# Changing a nanobody against a plant protein annotated as angiotensin-converting enzyme 2

The target is a protein from flowering plants (Mesangiospermae) annotated as angiotensin-converting enzyme 2; the sequence used may be a single domain.

Target sequence: MGDSSASYIHMVQHLIEKCLIFNMTKEECMEALSKHANIEPVITSTVWNELEKENKEFFEAYAQSKSKDDRMSEEETSQMIQKMISKSSKDTDD

The site of interest is mostly helical, and the binder is a nanobody, a single antibody domain with three recognition loops, CDR1 to CDR3.

Starting binder: QVQLQESGGGLVQAGGSLRLSCAASEHSFKIQALGWFRQAPGKEREFVAAIRRISGITYYADSVKGRFTISRDNAKRTQYLQMSSLKPEDTAVYYCAASNDPDLEEFLENYDYWGQGTQVTVSS

Predicted starting complex, target first:
């Protein structure tokens, strides 16, 4: 895979990090990124699983969180994702 | 409420090494970036290093690249700054910081939580 594949994976990682702020499940994140960023759910699932392996204790605590009041609406989710996509176009080499 | 506590500062001779630690008082799912800043006498607080908590992507100020390494141990809720090849110019109070936003890790104003600082003094 070339540089564009690594950049794409880093974008997916970043979007997942944002989803975690809003207490989204893996399945909710897969749906949101597919719907609003045109990312194949299998890619999101694969990246999520890799992050989970590197961060077991974080994700175990995260899965035990049951705060439903922090969830975003469909409109808020779309706006967050679109904002992040536009920001990811900035040139950052360092 | 998250509180950050630094440790590991001290006096070291030029060319030496130190490892700074920063422990968080509790879990927070909202923390997405971890960083170190420093402030030398008479200077503004400046960025040193940052790490995205989940992905582990790192960023360093040019002045410390190749000499300093940031890392984290999510199981212990602790981040580390390994400093090597220290110079007198590295003398400063070092602050650990944490942010809810994985973007803009190098910008002081994006960090929501700060430690009290630990003094590092590099003698010639």
């Amino acid at each position: 895979m070339g540089d564009s594949s690594a950049s794409y994976i880093h974008m997916v990682q970043h979007l997942i990090e944002k989803c975690l702020i809003f207490n989204m499940t893996k399945e909710e994140c897969m749906e949101a990124l597919s719907k609003h960023a045109n990312i194949e759910p299998v890619i999101t699932s694969t990246v999520w699983n890799e992050l989970e392996k590197e961060n077991k204790e974080f994700f175990e605590a995260y899965a035990q969180s049951k705060s439903k009041d922090d969830r975003m609406s469909e409109e808020e989710t779309s706006q967050m994702i679109q904002k992040m996509i536009s920001k990811s176009s900035k040139d950052t080499d360092d | 409420q998250v509180q950050l506590q630094e440790s590991g500062g001290g006096l070291v001779q030029a060319g030496g090494s130190l490892r700074l630690s920063c422990a968080a008082s509790e879990h927070s799912f909202k923390i997405q970036a971890l960083g170190w800043f420093r402030q030398a006498p008479g200077k503004e607080r400046e960025f040193v290093a940052a790490i995205r908590r989940i992905s582990g992507i790192t960023y360093y100020a040019d002045s410390v690249k190749g000499r300093f390494t940031i890392s984290r141990d999510n199981a212990k809720r602790t981040q580390y700054l390994q400093m090597s090849s220290l110079k007198p110019e590295d003398t400063a109070v070092y602050y650990c910081a944490a942010s809810n936003d994985p973007d803009l890790e190098e910008f002081l104003e994006n960090y929501d939580y700060w430690g009290q600082g630990t003094q590092v003094t590099v003698s010639s």

Numbering runs sequentially along each chain rather than following an antibody convention. The target's site mixes polar and charged residues (H10, Q13, H14, E17, K18, E57, K87 and the loop residue N55) with hydrophobic ones (L20, I21, L51, F58, A61).

None of these binders has been made or assayed, so every structure and outcome is a prediction. Each mutant is built on, and compared with, the best design so far, called the template.

## 1. F29M/P102A

Binder F29 in CDR1 becomes a flexible methionine, and P102 in CDR3 loses its ring. The starting binder has no reliable placement on the target, so their contacts are unknown. Predicted binding is essentially unchanged, and the template stays. The mutant cannot be placed reliably either.

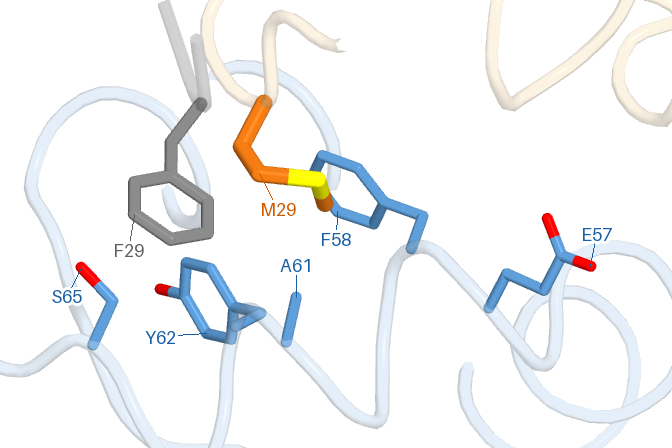
F29M near target E57, F58, A61, Y62 and S65, with the old side chain gray, the new one orange and target residues blue. Here and below, any dashes link polar atoms that lie close in one sampled model; the description keeps to bonds found in a majority of the models.

## 2. I54V/Y59F

Two conservative CDR2 changes shorten binder I54 and remove the hydroxyl of Y59, neither with known contacts. The pair leaves predicted binding about level and is dropped. The binder's position remains uncertain.

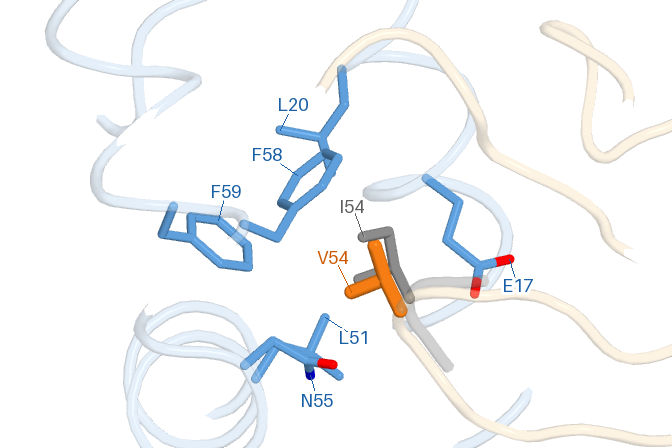
I54V near target E17, L20, L51, N55, F58 and F59.

## 3. F29G/I54W

The binder loses an aromatic ring at position 29 and gains a larger one at 54. This is predicted to diminish binding, so the template stands. With neither design dependably docked, contacts cannot explain why.

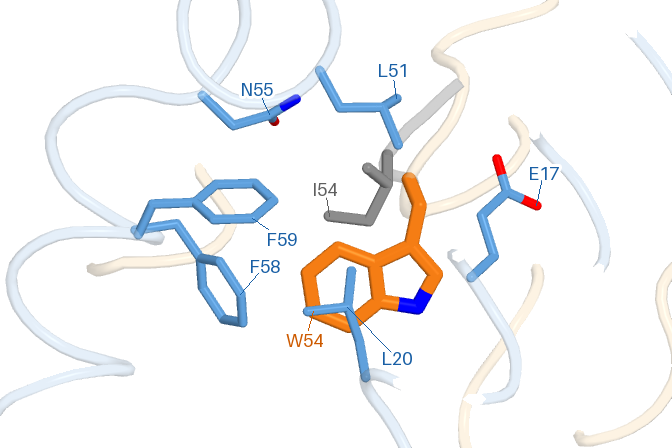
I54W near target E17, L20, L51, N55, F58 and F59.

## 4. F29W/R52I/Y59F/D101E

This mutant enlarges binder F29, removes the charge of R52 and the hydroxyl of Y59 in CDR2, and lengthens D101 in CDR3. Together the changes are expected to diminish binding, and none is kept. Placement is still doubtful, and no single change can be blamed.

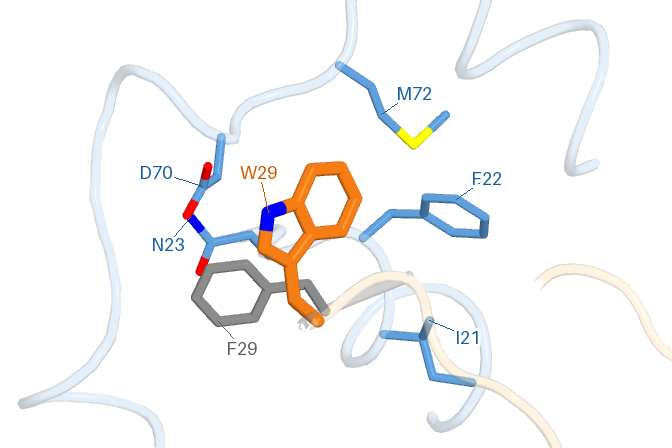
F29W near target I21, F22, N23, D70 and M72, with the old binder laid onto the new pose.

## 5. I54A/D103N

Binder I54 shrinks to alanine, while D103 in CDR3 becomes a neutral amide. Predicted binding diminishes, leaving the starting design as the template. The changes remove hydrophobic surface and a charge, but the structures are too uncertain to show which matters.

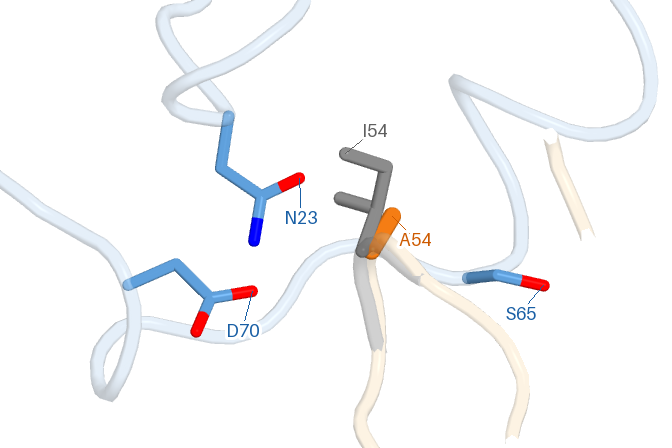
I54A near target N23, S65 and D70, with the old binder laid onto the new pose.

## 6. H27K/I57Y

Binder H27 in CDR1 becomes lysine and I57 in CDR2 becomes tyrosine; neither has a known partner beforehand. The pair is predicted to boost binding and becomes the template.

The binder now takes a definite position, with Y57 resting against target H10 and K27 making no lasting contact. Tyrosine offers a flat face suited to a histidine ring, so I57Y is the likelier contributor, although it is not tested alone.

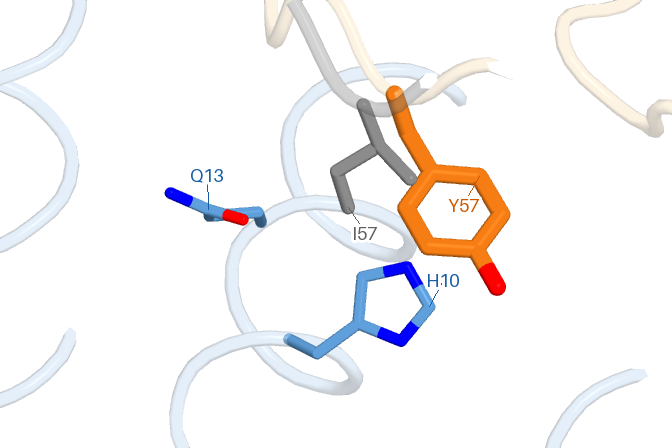
I57Y near target H10 and Q13.

## 7. F29G/R53L

Binder F29 lies against target F58 and Y62, and R53 in CDR2 also leans on F58. Replacing them with glycine and leucine leaves predicted binding much the same, and the template is retained.

G29 only grazes target F58, and L53 just reaches target N55. Since the lost packing costs so little, these side chains probably do not anchor the interface.

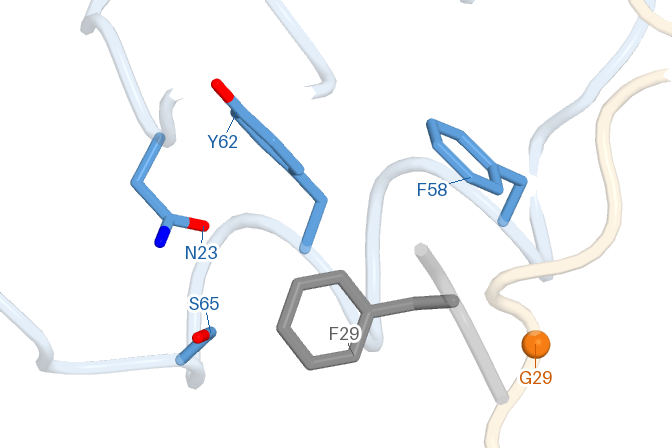
F29G near target N23, F58, Y62 and S65.

## 8. E106T/F107R

Binder E106 and F107 in CDR3 have no persistent contact with the target. Changing them to threonine and arginine boosts predicted binding, and both are carried forward.

Neither new residue touches the target consistently, so contacts do not explain the gain. The more positive charge or an altered loop shape might act indirectly.

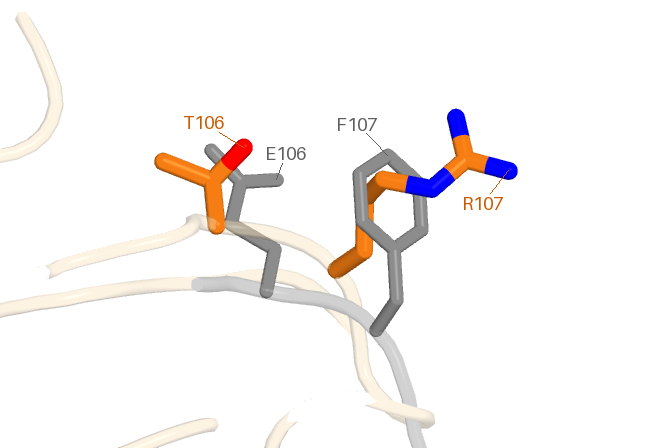
E106T/F107R, with no target residue close enough to draw.

## 9. R52Y/Y59N

Binder R52 lies along target H14 and E17, hydrogen bonding to the first and forming a salt bridge with the second, whereas Y59 has no regular partner. Substituting tyrosine and asparagine is predicted to diminish binding sharply, and the mutant is discarded.

The binder no longer docks reliably. Tyrosine cannot supply a positive charge opposite target E17, which makes R52Y the main suspect.

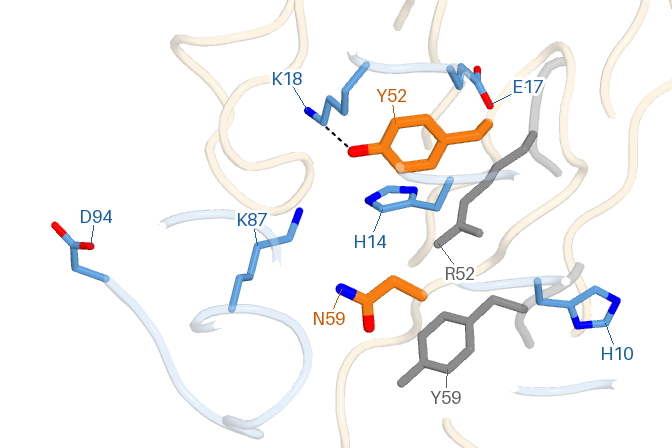
R52Y/Y59N near target H10, H14, E17, K18, K87 and D94.

## 10. F29M/I54R/S55V/P102R

In this template, binder F29 only brushes target F58 and S65. I54 nestles among target E17, L51, N55, F58 and F59, with a backbone hydrogen bond to N55. Binder S55 touches target Q13 and hydrogen bonds to E17 through backbone and side chain, while P102 sits against target H14, E17, K18 and I21.

The four changes greatly diminish predicted binding and are not kept. No dependable pose remains. Plausibly, arginine is too long and charged for either snug position, and valine lacks the hydroxyl that serine offers E17, but these effects cannot be separated.

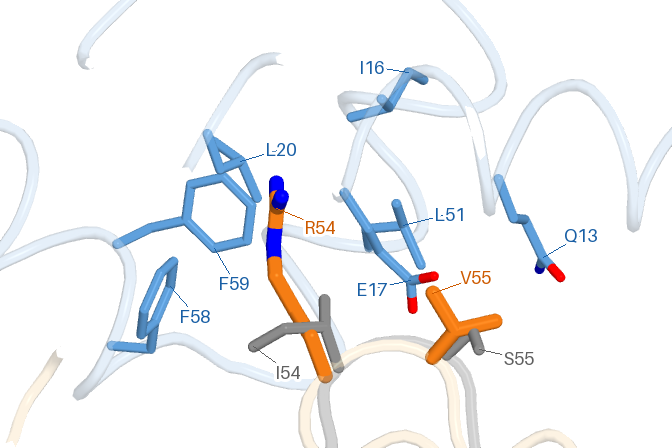
I54R/S55V near target Q13, E17, L20, L51, F58 and F59, with the mutant laid onto the template's pose.

## 11. R52K/D101F

Binder R52, the partner of target H14 and E17, becomes lysine, and D101, which forms a salt bridge with target K18, becomes phenylalanine. Computed binding diminishes steeply, so the template holds.

The mutant has no settled placement. Lysine keeps the charge but lacks arginine's flat, hydrogen-bonding guanidinium group, and phenylalanine cannot form a salt bridge. Either loss could be responsible.

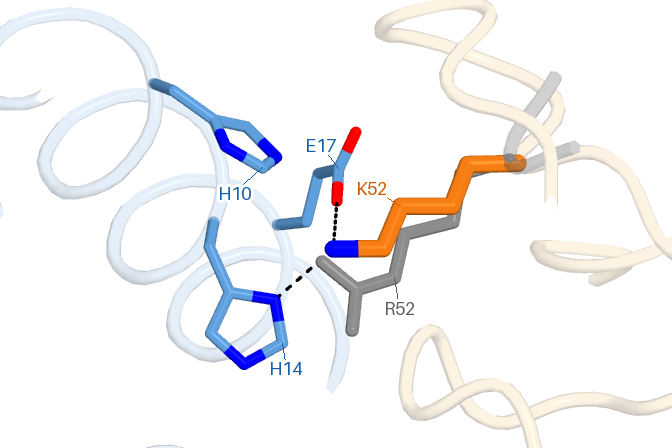
R52K near target H10, H14 and E17.

## 12. R52H/Y57K

Histidine replaces binder R52 beside target H14 and E17, and lysine replaces Y57 against target H10. This combination is predicted to diminish binding severely and is set aside.

Docking again becomes uncertain. Histidine is short and mostly neutral, and lysine offers H10 no ring. Every replacement of R52 so far accompanies a predicted loss, suggesting that arginine's shape and charge both matter, though other changes are always present.

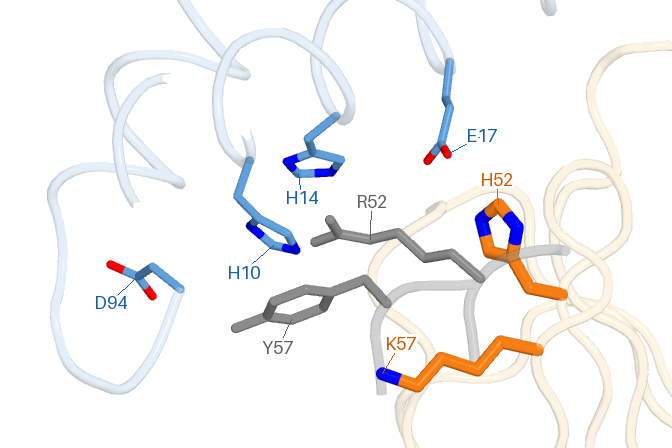
R52H/Y57K near target H10, H14, E17 and D94.

## 13. R53I/Y57Q

Binder R53 rests on target F58, and Y57 on target H10. With isoleucine and glutamine in their places, predicted binding is greatly diminished, and the template is unchanged.

The new contacts cannot be assigned. Because position 53 tolerates leucine in mutant 7, losing the Y57 ring is the likelier cause, although the β-branched isoleucine could also distort CDR2.

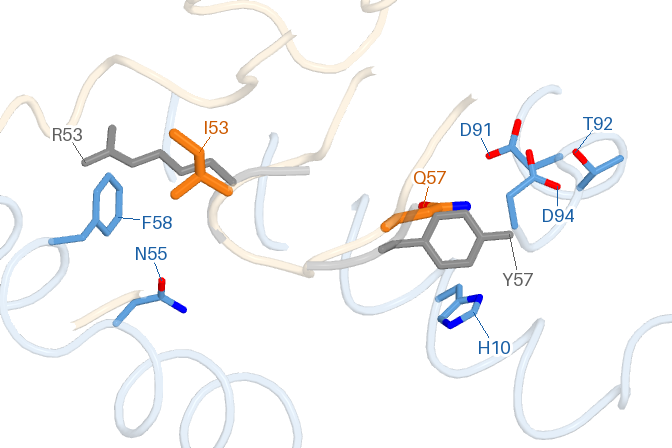
R53I/Y57Q near target H10, N55, F58, D91, T92 and D94.

## 14. I54L/L108P

Binder I54, among target E17, L51, N55, F58 and F59, becomes its isomer leucine. L108 in CDR3, which has no stable target contact, becomes proline. The prediction is a boost in binding, and this mutant takes over as the template.

L54 keeps the backbone hydrogen bond to N55 and the packing with E17, N55 and F58, but loses L51 and F59. Binder Q32 also gains a hydrogen bond to the backbone of target E17. Leucine may let the loops seat differently, or proline may stiffen CDR3.

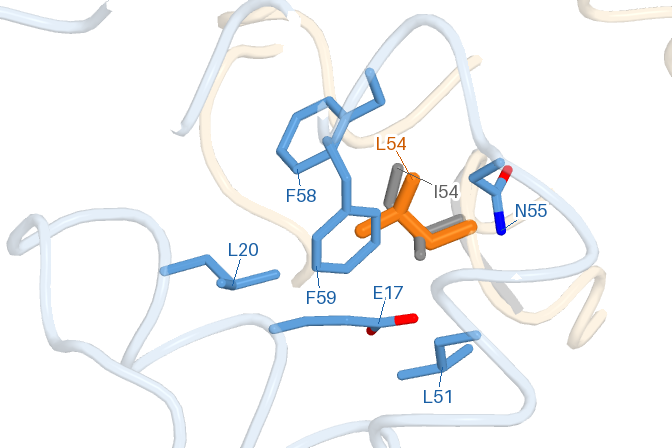
I54L near target E17, L20, L51, N55, F58 and F59.

## 15. S28N/F29E/Q32F/N100R

In the binder's CDR1, S28 has no consistent partner, F29 now rests on target A61, and Q32 hydrogen bonds to the backbone of target E17. N100 in CDR3 skims target I21. The four changes are predicted to boost binding, and all enter the template.

F32 gives up the hydrogen bond and lies against target L20, I21 and F58, while the other three positions keep their earlier contacts, or lack of them. Covering this hydrophobic patch with a ring is the most plausible source of the gain, though no mutant isolates it.

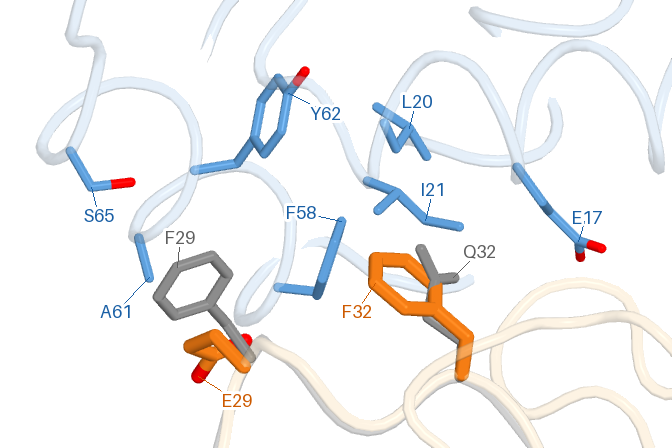
F29E/Q32F near target E17, L20, I21, F58, A61, Y62 and S65.

## 16. R53L/L54Y

Binder R53 now makes only glancing contact with target N55 and F58, while L54 fits against E17, N55 and F58. Leucine at 53 and tyrosine at 54 are expected to diminish binding sharply, and neither is adopted.

Y54 retains N55, including the backbone hydrogen bond, and F58, but loses E17. L53 grazes N55, and binder K30 gains a hydrogen bond to target N23. As R53L is tolerated in mutant 7, the likely problem is a tyrosine too bulky for position 54.

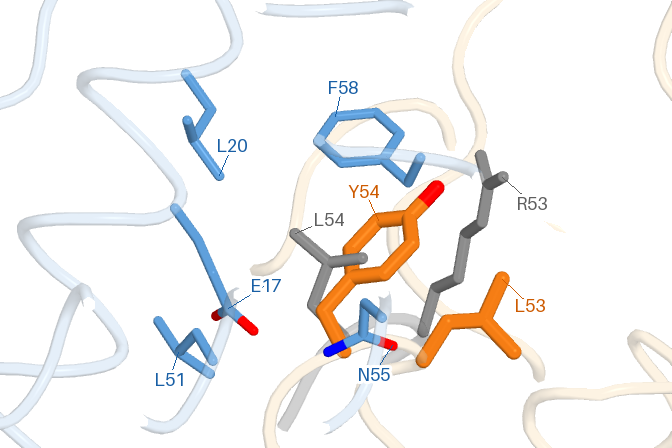
R53L/L54Y near target E17, L20, L51, N55 and F58.

## What this target wants from a binder

The best design is mutant 15, which carries H27K/S28N/F29E/Q32F/I54L/I57Y/N100R/E106T/F107R/L108P. It is predicted to bind far better than the starting design, with moderate confidence in the modelled interface.

Final binder: QVQLQESGGGLVQAGGSLRLSCAASEKNEKIFALGWFRQAPGKEREFVAAIRRLSGYTYYADSVKGRFTISRDNAKRTQYLQMSSLKPEDTAVYYCAASRDPDLETRPENYDYWGQGTQVTVSS

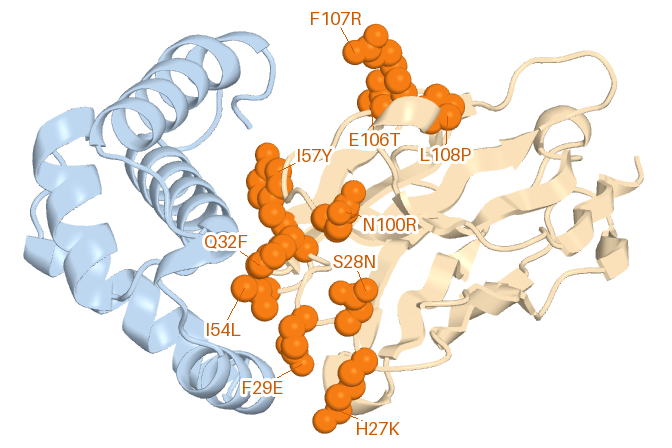
The final complex, with the target pale blue, the binder pale orange and side chains that differ from the start as orange spheres.

The predictions favor an interface centered on CDR2. They prefer arginine at binder position 52 for target H14 and E17, serine at 55 to hydrogen bond with E17, and an aromatic ring at 57 against H10. Position 54 appears to suit a medium-sized aliphatic side chain beside target N55 and F58, and binder framework residue N74 also hydrogen bonds to N55.

In CDR1, the favored design puts a hydrophobic ring at position 32 over target L20, I21 and F58, while position 29 seems permissive. In CDR3, compact P102 lies against the target helix, flanked by acidic residues. Binder D101 and D103 pair with target K18, D103 also hydrogen bonds to H14, and binder E105 pairs with target K87.

The predictions argue against replacing binder R52 or Y57, putting a bulky or charged residue at 54, and disturbing S55 or the D101 to D103 stretch. Because every mutant combines changes, each of these preferences is an inference.